The target is a MarR family transcriptional regulator from Caulobacterales.

Target sequence: MECRPYSRPVGANPVAVLDNTAHEKDASMTSAAKRKAETEPTPSLGGLETTVGFVLRLAQVAVFKDLLAALKPFDLRVTDLSVLLVIEATPGLQQRAIGDMLRIQRPNLVIILDQLQARGLVRRDPVPGDRRSYALSITPEGAALLRGAKAAHAAHDRKVLEALGDLEKERMLTVLERIAAI

Starting minibinder sequence: SDEDDALYAELYRIFYELMEPEILELETEIDEEQAEELIEAISEKGLMDAARRYVYDYLEDAGDERVKDVESMDDLELMYAFGEGMFDALFSGF

Here is the predicted structure of the unmutated complex.
Amino acid sequence: MECRPYSRPVGANPVAVLDNTAHEKDASMTSAAKRKAETEPTPSLGGLETTVGFVLRLAQVAVFKDLLAALKPFDLRVTDLSVLLVIEATPGLQQRAIGDMLRIQRPNLVIILDQLQARGLVRRDPVPGDRRSYALSITPEGAALLRGAKAAHAAHDRKVLEALGDLEKERMLTVLERIAAI
Amino acid sequence: SDEDDALYAELYRIFYELMEPEILELETEIDEEQAEELIEAISEKGLMDAARRYVYDYLEDAGDERVKDVESMDDLELMYAFGEGMFDALFSGF
């Protein structure tokens, strides 16, 4: 009942909009603004709004923006959270293993870990006999921060679930996994 | 290579430092002004050859046909592709 078709009045002057300068000078600022608004075309997505890729991108952006907002009090990017979770789950894991597991290129992972270590959240210890390997562990400060970030992440995830209404989470994940497998 | 890893790490550091607002806004492209800022910062450190190799690696891994054009890209074309690769890397592991 609530969705009425949008009707737009066809009252816009058809195109005789900018050539009528002589007698409109006294009202030109107001009249010019009205003419510009009336002659500009109404934007249309041309059917994009029903395509899977467009809607999926909109959902991705909305979910990621909400997650970043939830992580802002902790000064964590999304990938930072992933790295901290993996390190906490497996104390002593080598840096290469994290990169392989999370599919993060080594030079990028080095920067991420440098920044987390500079904040005192992780510790890297050299592996005896292998100067290119570091064993990773979370610090007490990192664990405390991660507890808060996990709670914020869980609250974010619940907000996403609430947006699903009656749709079950596992069903949504199954559909998304099928799409990701193309 | 090991030498490339160190150079690429410096490229990541430059991008993280210069593009933090765009990263937080989940941008996936840079505009011309941002490309010129990157060109200046990367050139100042003598890293443009490394940036070209990074773009080659990125486009080759993606199966992107532009990989054939990497040697002939001017600095702006190169930086647009560089930005694509860097934004893609930012969401790795998520």

All structures and binding outcomes here are computed predictions, not measurements.

Q: Tell me if the binder edit Ile23Val compromises binding.

A: Yes, predicted binding is severely compromised. Ile23, in helix 1, has no steady target contact, yet with the shorter valine the binder cannot be placed reliably. The contacts don't explain this. The starting design remains the template, the best design so far, on which each variant is built.

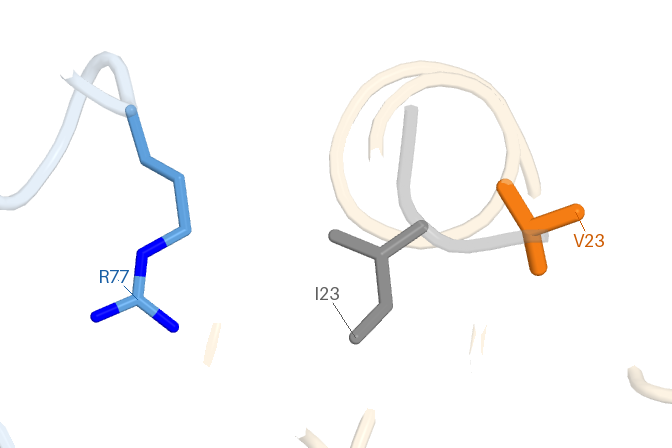
Ile23Val with target Arg77, showing the old side chain in gray, the new one in orange and the target in blue. Only one of the repeated predictions is pictured each time, with dashes for its possible hydrogen bonds; a bond that most other predictions lack is treated as absent in the text.

Q: Does Gly93Gln reduce the binder's affinity for the target?

A: Yes, predicted affinity falls sharply. Gly93, in the binder's tail, hydrogen-bonds through its backbone to target Ser82 and the backbone of Leu102. With glutamine, no dependable complex emerges, perhaps because this close approach needs glycine's small size or flexibility.

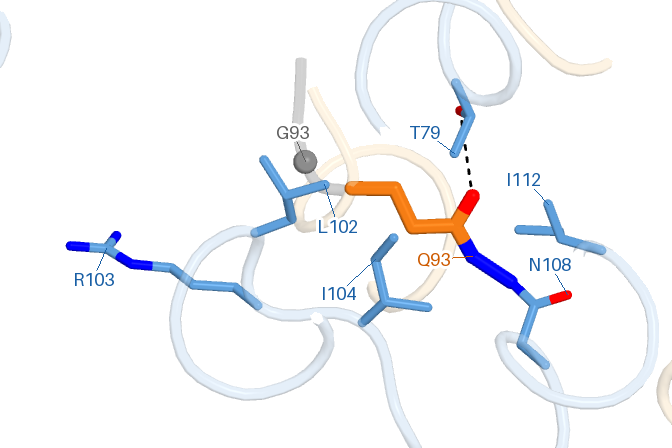
Gly93Gln with target Thr79, Leu102, Arg103 and Ile104.

Q: Could Ala9Thr with Leu90Phe weaken the interaction?

A: Yes, the pair is predicted to weaken it greatly. In the template, Ala9 in helix 1 rests against target Pro107 and Ile111, and Leu90 in helix 5 makes a backbone hydrogen bond to target Thr79. The variant has no reliable placement, and it cannot tell us which edit is responsible.

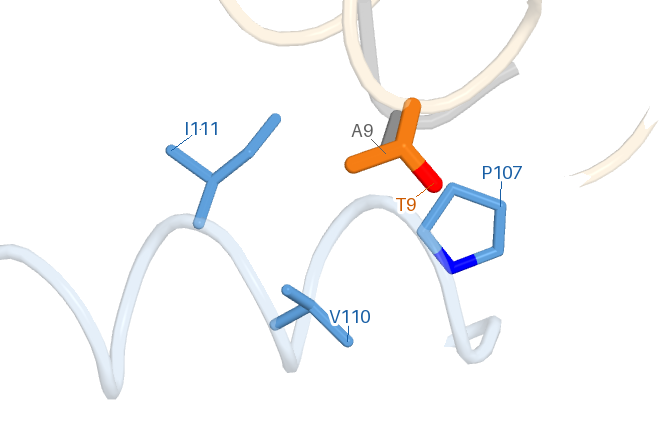
Ala9Thr with target Pro107, Val110 and Ile111.

Q: True or false: Leu24Glu strengthens binding.

A: True, predicted binding improves. Leu24 in helix 1 only grazes target Leu68, whereas glutamate forms a salt bridge with target Lys72. The binder also shifts: its Tyr8 and Tyr12 take over target Ile111 from its Ala9. The gain may come from the charge pair, the new seating or both. Glu24 joins the template.

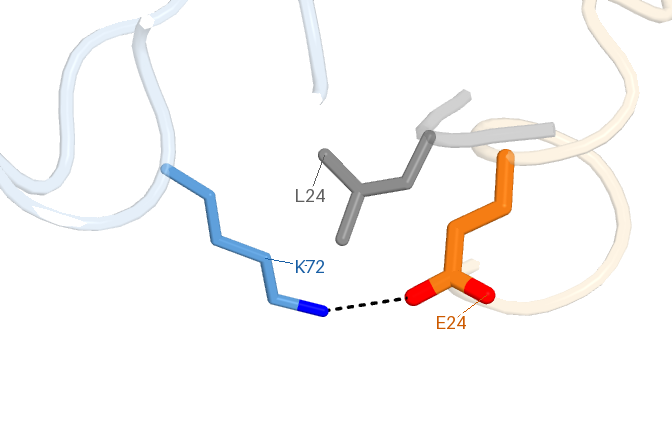
Leu24Glu with target Lys72.

Q: Tell me if Leu26Trp with Leu90Tyr compromises binding.

A: No, modelled binding is intact, although the binder shifts. At loop position 26, tryptophan keeps target Phe64 and trades Val61 for Gln60. Binder Tyr90 retains the backbone bond to target Thr79 and leans on Arg77. The larger rings bring no net benefit, so the template stands.

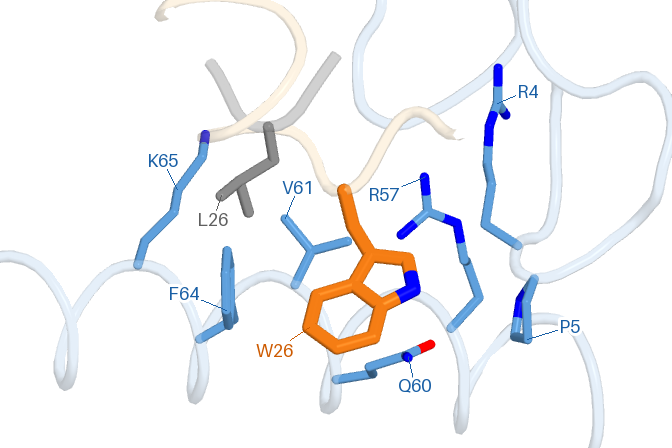
Leu26Trp with target Gln60, Val61, Phe64 and Lys65.

Q: Does Asp5Arg with Tyr16Thr reduce affinity?

A: No, these helix 1 edits raise predicted affinity. Arg5 keeps the contact with target Val110 and adds a salt bridge to Asp114, despite the target's positive Arg124 nearby. Thr16 gives up tyrosine's hydrogen bond and packing with target Arg77, which now pairs with binder Glu20, possibly because threonine leaves room. Neither edit can be credited alone, and both enter the template.

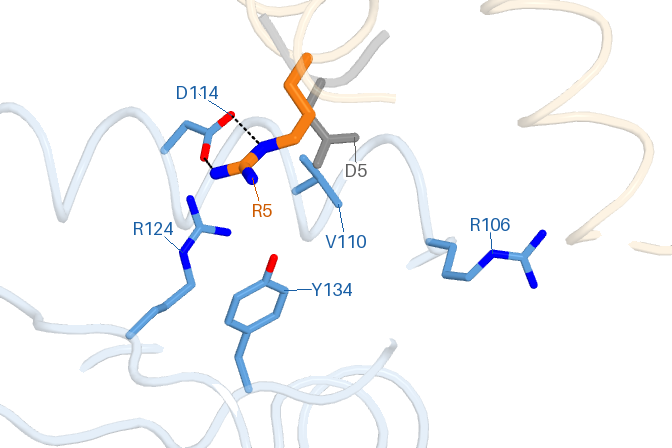
Asp5Arg with target Val110, Asp114 and Arg124.

Q: Could Ala9Gln with Ile23Arg weaken the interaction?

A: Unlikely; it is expected to stay similar. Where Ala9 only brushes the target, Gln9 hydrogen-bonds to target Gln115 and the Ile111 backbone. Arg23 finds no steady partner, and binder Glu25 loses its salt bridge to target Lys65. Gains and losses may cancel, and neither edit is kept.

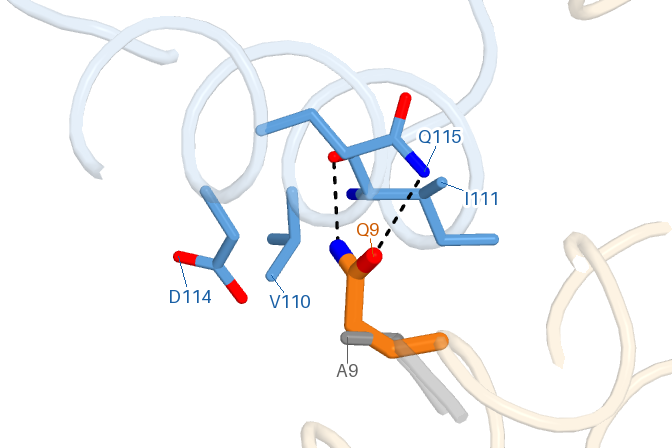
Ala9Gln with target Ile111, Asp114 and Gln115.

Q: True or false: Tyr58Gln with Gly93Asn strengthens binding.

A: False; predicted binding gets weaker. Gln58 in helix 3 keeps target Gln105 and adds Pro107, but binder Asp61 loses its packing against target Arg106. Asn93 loses glycine's backbone bond to target Ser82. Given Gly93Gln, the tail edit is the likelier cause, though it is not isolated here.

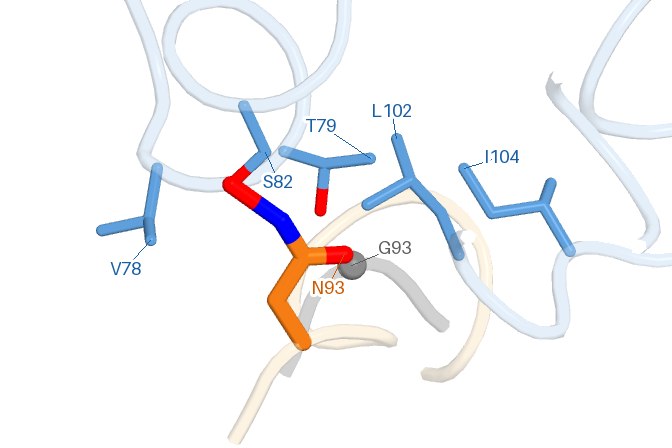
Gly93Asn with target Val78, Thr79, Ser82, Leu102 and Ile104.

Q: Tell me if Arg5Met compromises binding.

A: No, computed binding holds. Methionine still lies against target Val110, shedding both the attraction to Asp114 and the like charge near Arg124, which may offset each other. Binder Tyr54 also loses its packing on target Asn108. The salt bridge looks dispensable, but the template keeps Arg5.

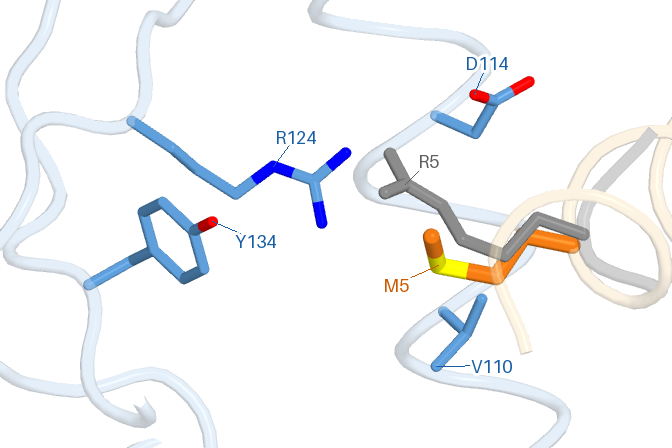
Arg5Met with target Val110, Asp114 and Arg124.

Q: Does Asp61Leu reduce the binder's affinity?

A: Yes, predicted affinity drops steeply. Asp61 in helix 3 sits against target Gln105 and Arg106 and hydrogen-bonds to the Arg106 backbone. Leucine touches target Arg106 and Pro107, but its side chain cannot accept a hydrogen bond, which probably accounts for much of the loss. Packing between binder Tyr54 and target Asn108 also goes.

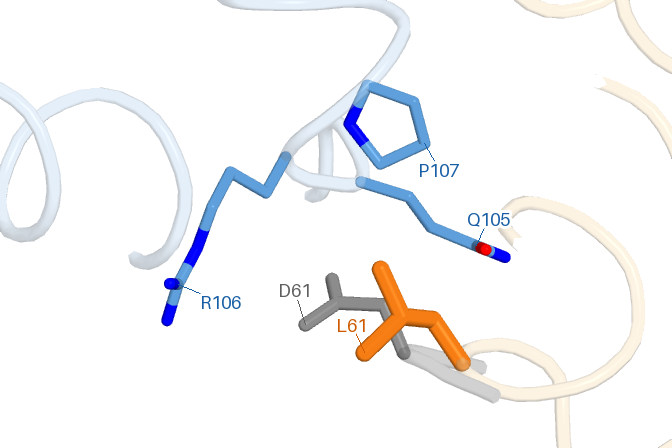
Asp61Leu with target Gln105, Arg106 and Pro107.

Q: Could Asp57Ala weaken the interaction?

A: Unlikely; the prediction is about the same. At this helix 3 position, both aspartate and alanine rest on target Pro107. Unlike binder Asp61, this aspartate makes no hydrogen bond to the target, so its carboxylate seems unnecessary. The template is unchanged.

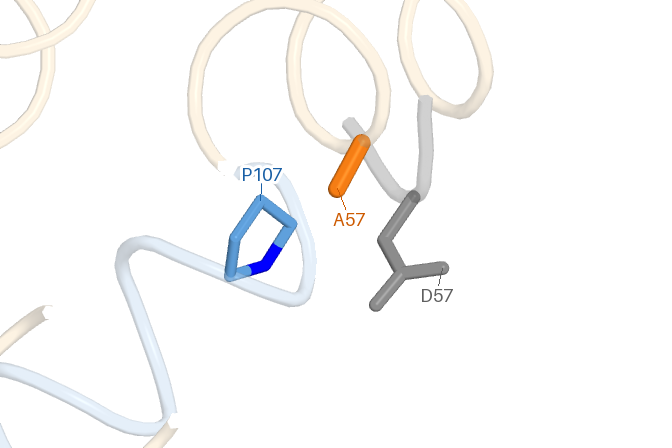
Asp57Ala with target Pro107.

Q: True or false: Met86Leu strengthens binding.

A: False; modelled binding is essentially unchanged. Met86 in helix 5 only skims target Ile111, and leucine just reaches Ile111 and Asn108. Swapping hydrophobic side chains at so slight a contact apparently matters little. Met86 stays.

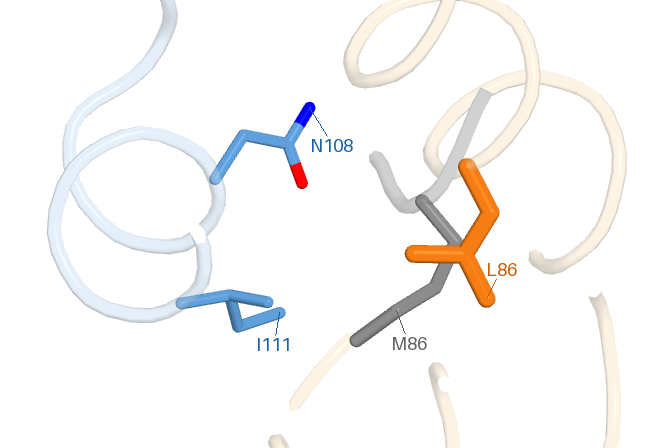
Met86Leu with target Asn108 and Ile111.

Q: Tell me if Leu26Gly with Leu90Glu compromises binding.

A: No, predicted binding is intact. Gly26 gives up leucine's packing against target Val61, Phe64 and Leu68. However, Glu90 adds a salt bridge to target Arg77, and binder Glu27 and Thr28 make new polar contacts with target Arg57. These may compensate for the lost hydrophobic contact. Neither edit is carried forward.

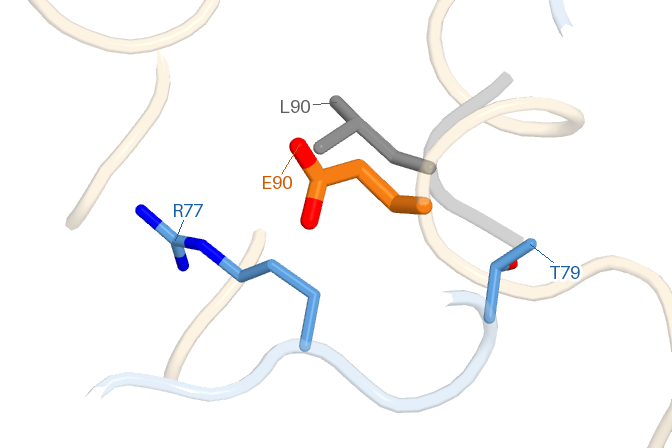
Leu90Glu with target Arg77 and Thr79.

Q: Does Glu27Arg reduce affinity?

A: No, it leaves predicted affinity as is. Neither side chain holds a steady target contact from this binder loop, which probably explains why reversing the charge has so little effect. Glu27 stays.

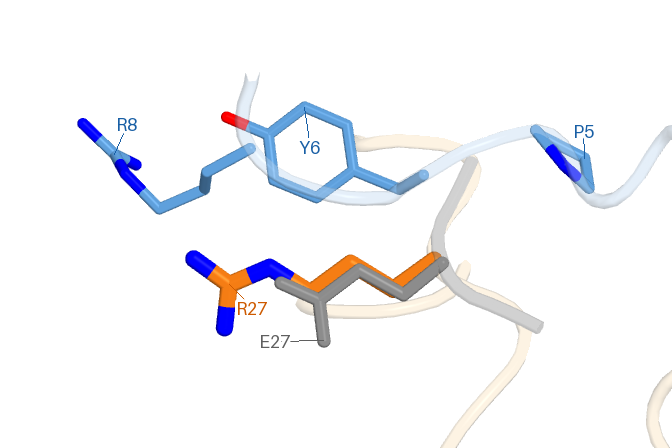
Glu27Arg with target Pro5, Tyr6 and Arg8.

Q: Could Leu90Phe alone weaken the interaction?

A: Unlikely; it is predicted to stay similar, and Leu90 remains. Both residues lie against target Arg77 and bond to Thr79 through the backbone, which needs no particular side chain. This casts suspicion on Ala9Thr in the earlier pair, though the template has since changed and the Ala9Gln variant is tolerated.

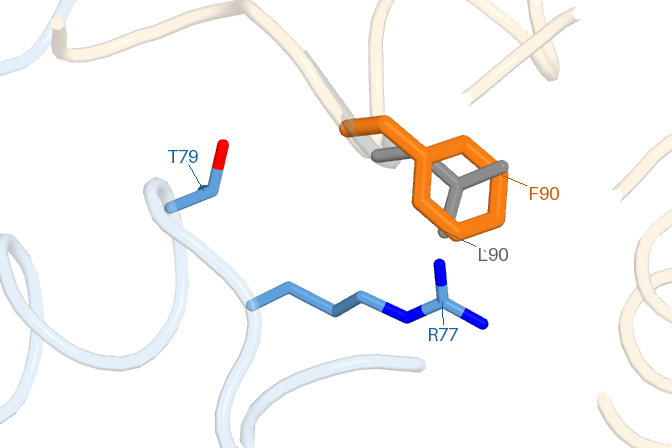
Leu90Phe with target Arg77 and Thr79.

Q: True or false: Ile23Tyr strengthens binding.

A: True, computed binding improves. Ile23 hardly reaches target Leu68 and Arg77. Tyrosine packs against target Phe64 and Leu68 and hydrogen-bonds to the Val78 backbone. A ring tipped with a hydroxyl seems to suit this hydrophobic patch with a polar edge. Binder Glu24 also settles against target Leu68, and binder Glu25 gains a backbone bond to target Arg57. Tyr23 joins the template.

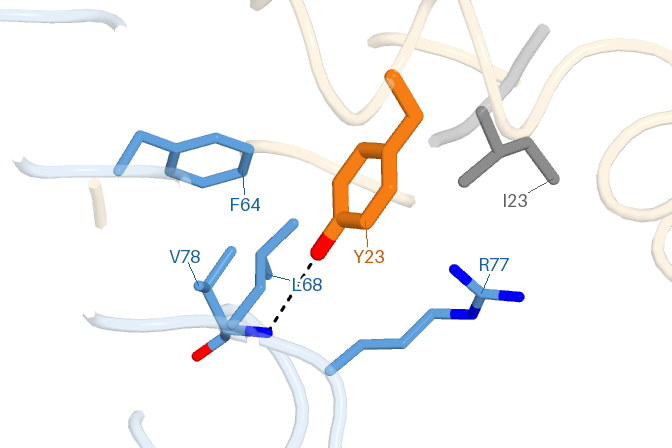
Ile23Tyr with target Phe64, Leu68, Arg77 and Val78.

Q: Tell me if Leu26Gly with Ala89Leu compromises binding.

A: Yes, predicted binding is compromised. Gly26 loses close contact with target Gln60, Val61 and Phe64, and binder Tyr23 also slips off Phe64. Leu89 in helix 5 adds contacts with target Ile111 and Ile112. Uncovering Phe64 or crowding at binder position 89 could be responsible; since Leu26Gly is tolerated alongside Leu90Glu, glycine alone cannot be blamed.

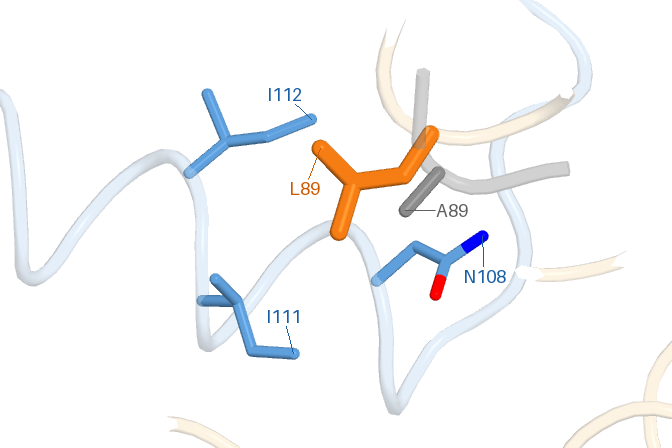
Ala89Leu with target Asn108, Ile111 and Ile112.

Q: Does Glu24Leu with Phe94Asn reduce affinity?

A: Yes, modelled affinity falls. Leu24 keeps the contact with target Leu68 but reverses an earlier favorable edit. At the binder's tip, Asn94 keeps target Val78 but loses Leu67, a hydrophobic neighbor likely better served by phenylalanine. Binder Glu27 also loses the salt bridge it makes to target Arg57 in this template. Either edit may contribute, and neither is kept.

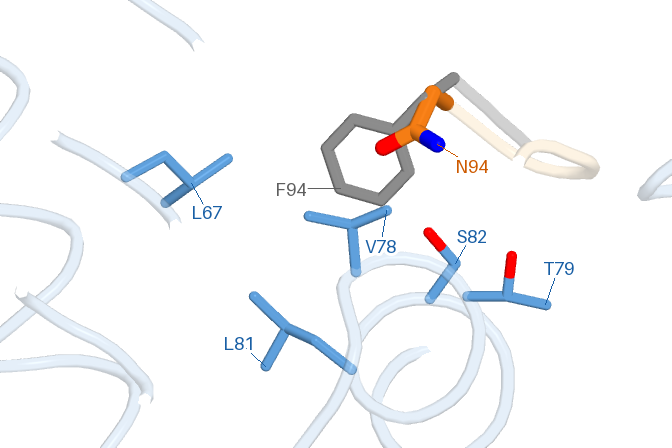
Phe94Asn with target Leu67, Val78 and Leu81.

The best design overall carries Asp5Arg, Tyr16Thr, Ile23Tyr and Leu24Glu, and is predicted to bind far better than the start.

Final sequence: SDEDRALYAELYRIFTELMEPEYEELETEIDEEQAEELIEAISEKGLMDAARRYVYDYLEDAGDERVKDVESMDDLELMYAFGEGMFDALFSGF

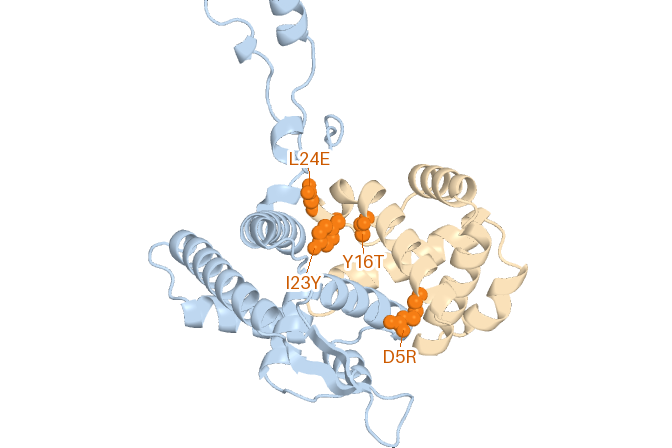
The final complex, with the target in pale blue, the binder in pale orange and side chains that differ from the start as orange spheres.

The predictions favor a binder that covers the target's hydrophobic patch at Phe64, Leu67, Leu68 and Val78. Binder Tyr23 does so while adding a hydrogen bond, supported by hydrophobic Leu26, Phe91 and Phe94. They also favor aspartate at binder position 61, to bond with the target's Arg106 backbone, and glycine at 93, where the binder's backbone runs close to target Thr79 and Ser82.

Along binder helix 1, they prefer glutamate to leucine at 24, although its salt bridge to target Lys72 is absent from the final model. They favor Thr16 combined with a long side chain at 5, either arginine or methionine, with binder Glu20 pairing with target Arg77. Binder positions 27, 57, 86 and 90 tolerate the single edits tried.

The predictions argue most strongly against valine at binder position 23, leucine at 61 and replacing Gly93. Threonine at 9, leucine at 89 and asparagine at 94 also call for caution, though each appears only alongside another edit.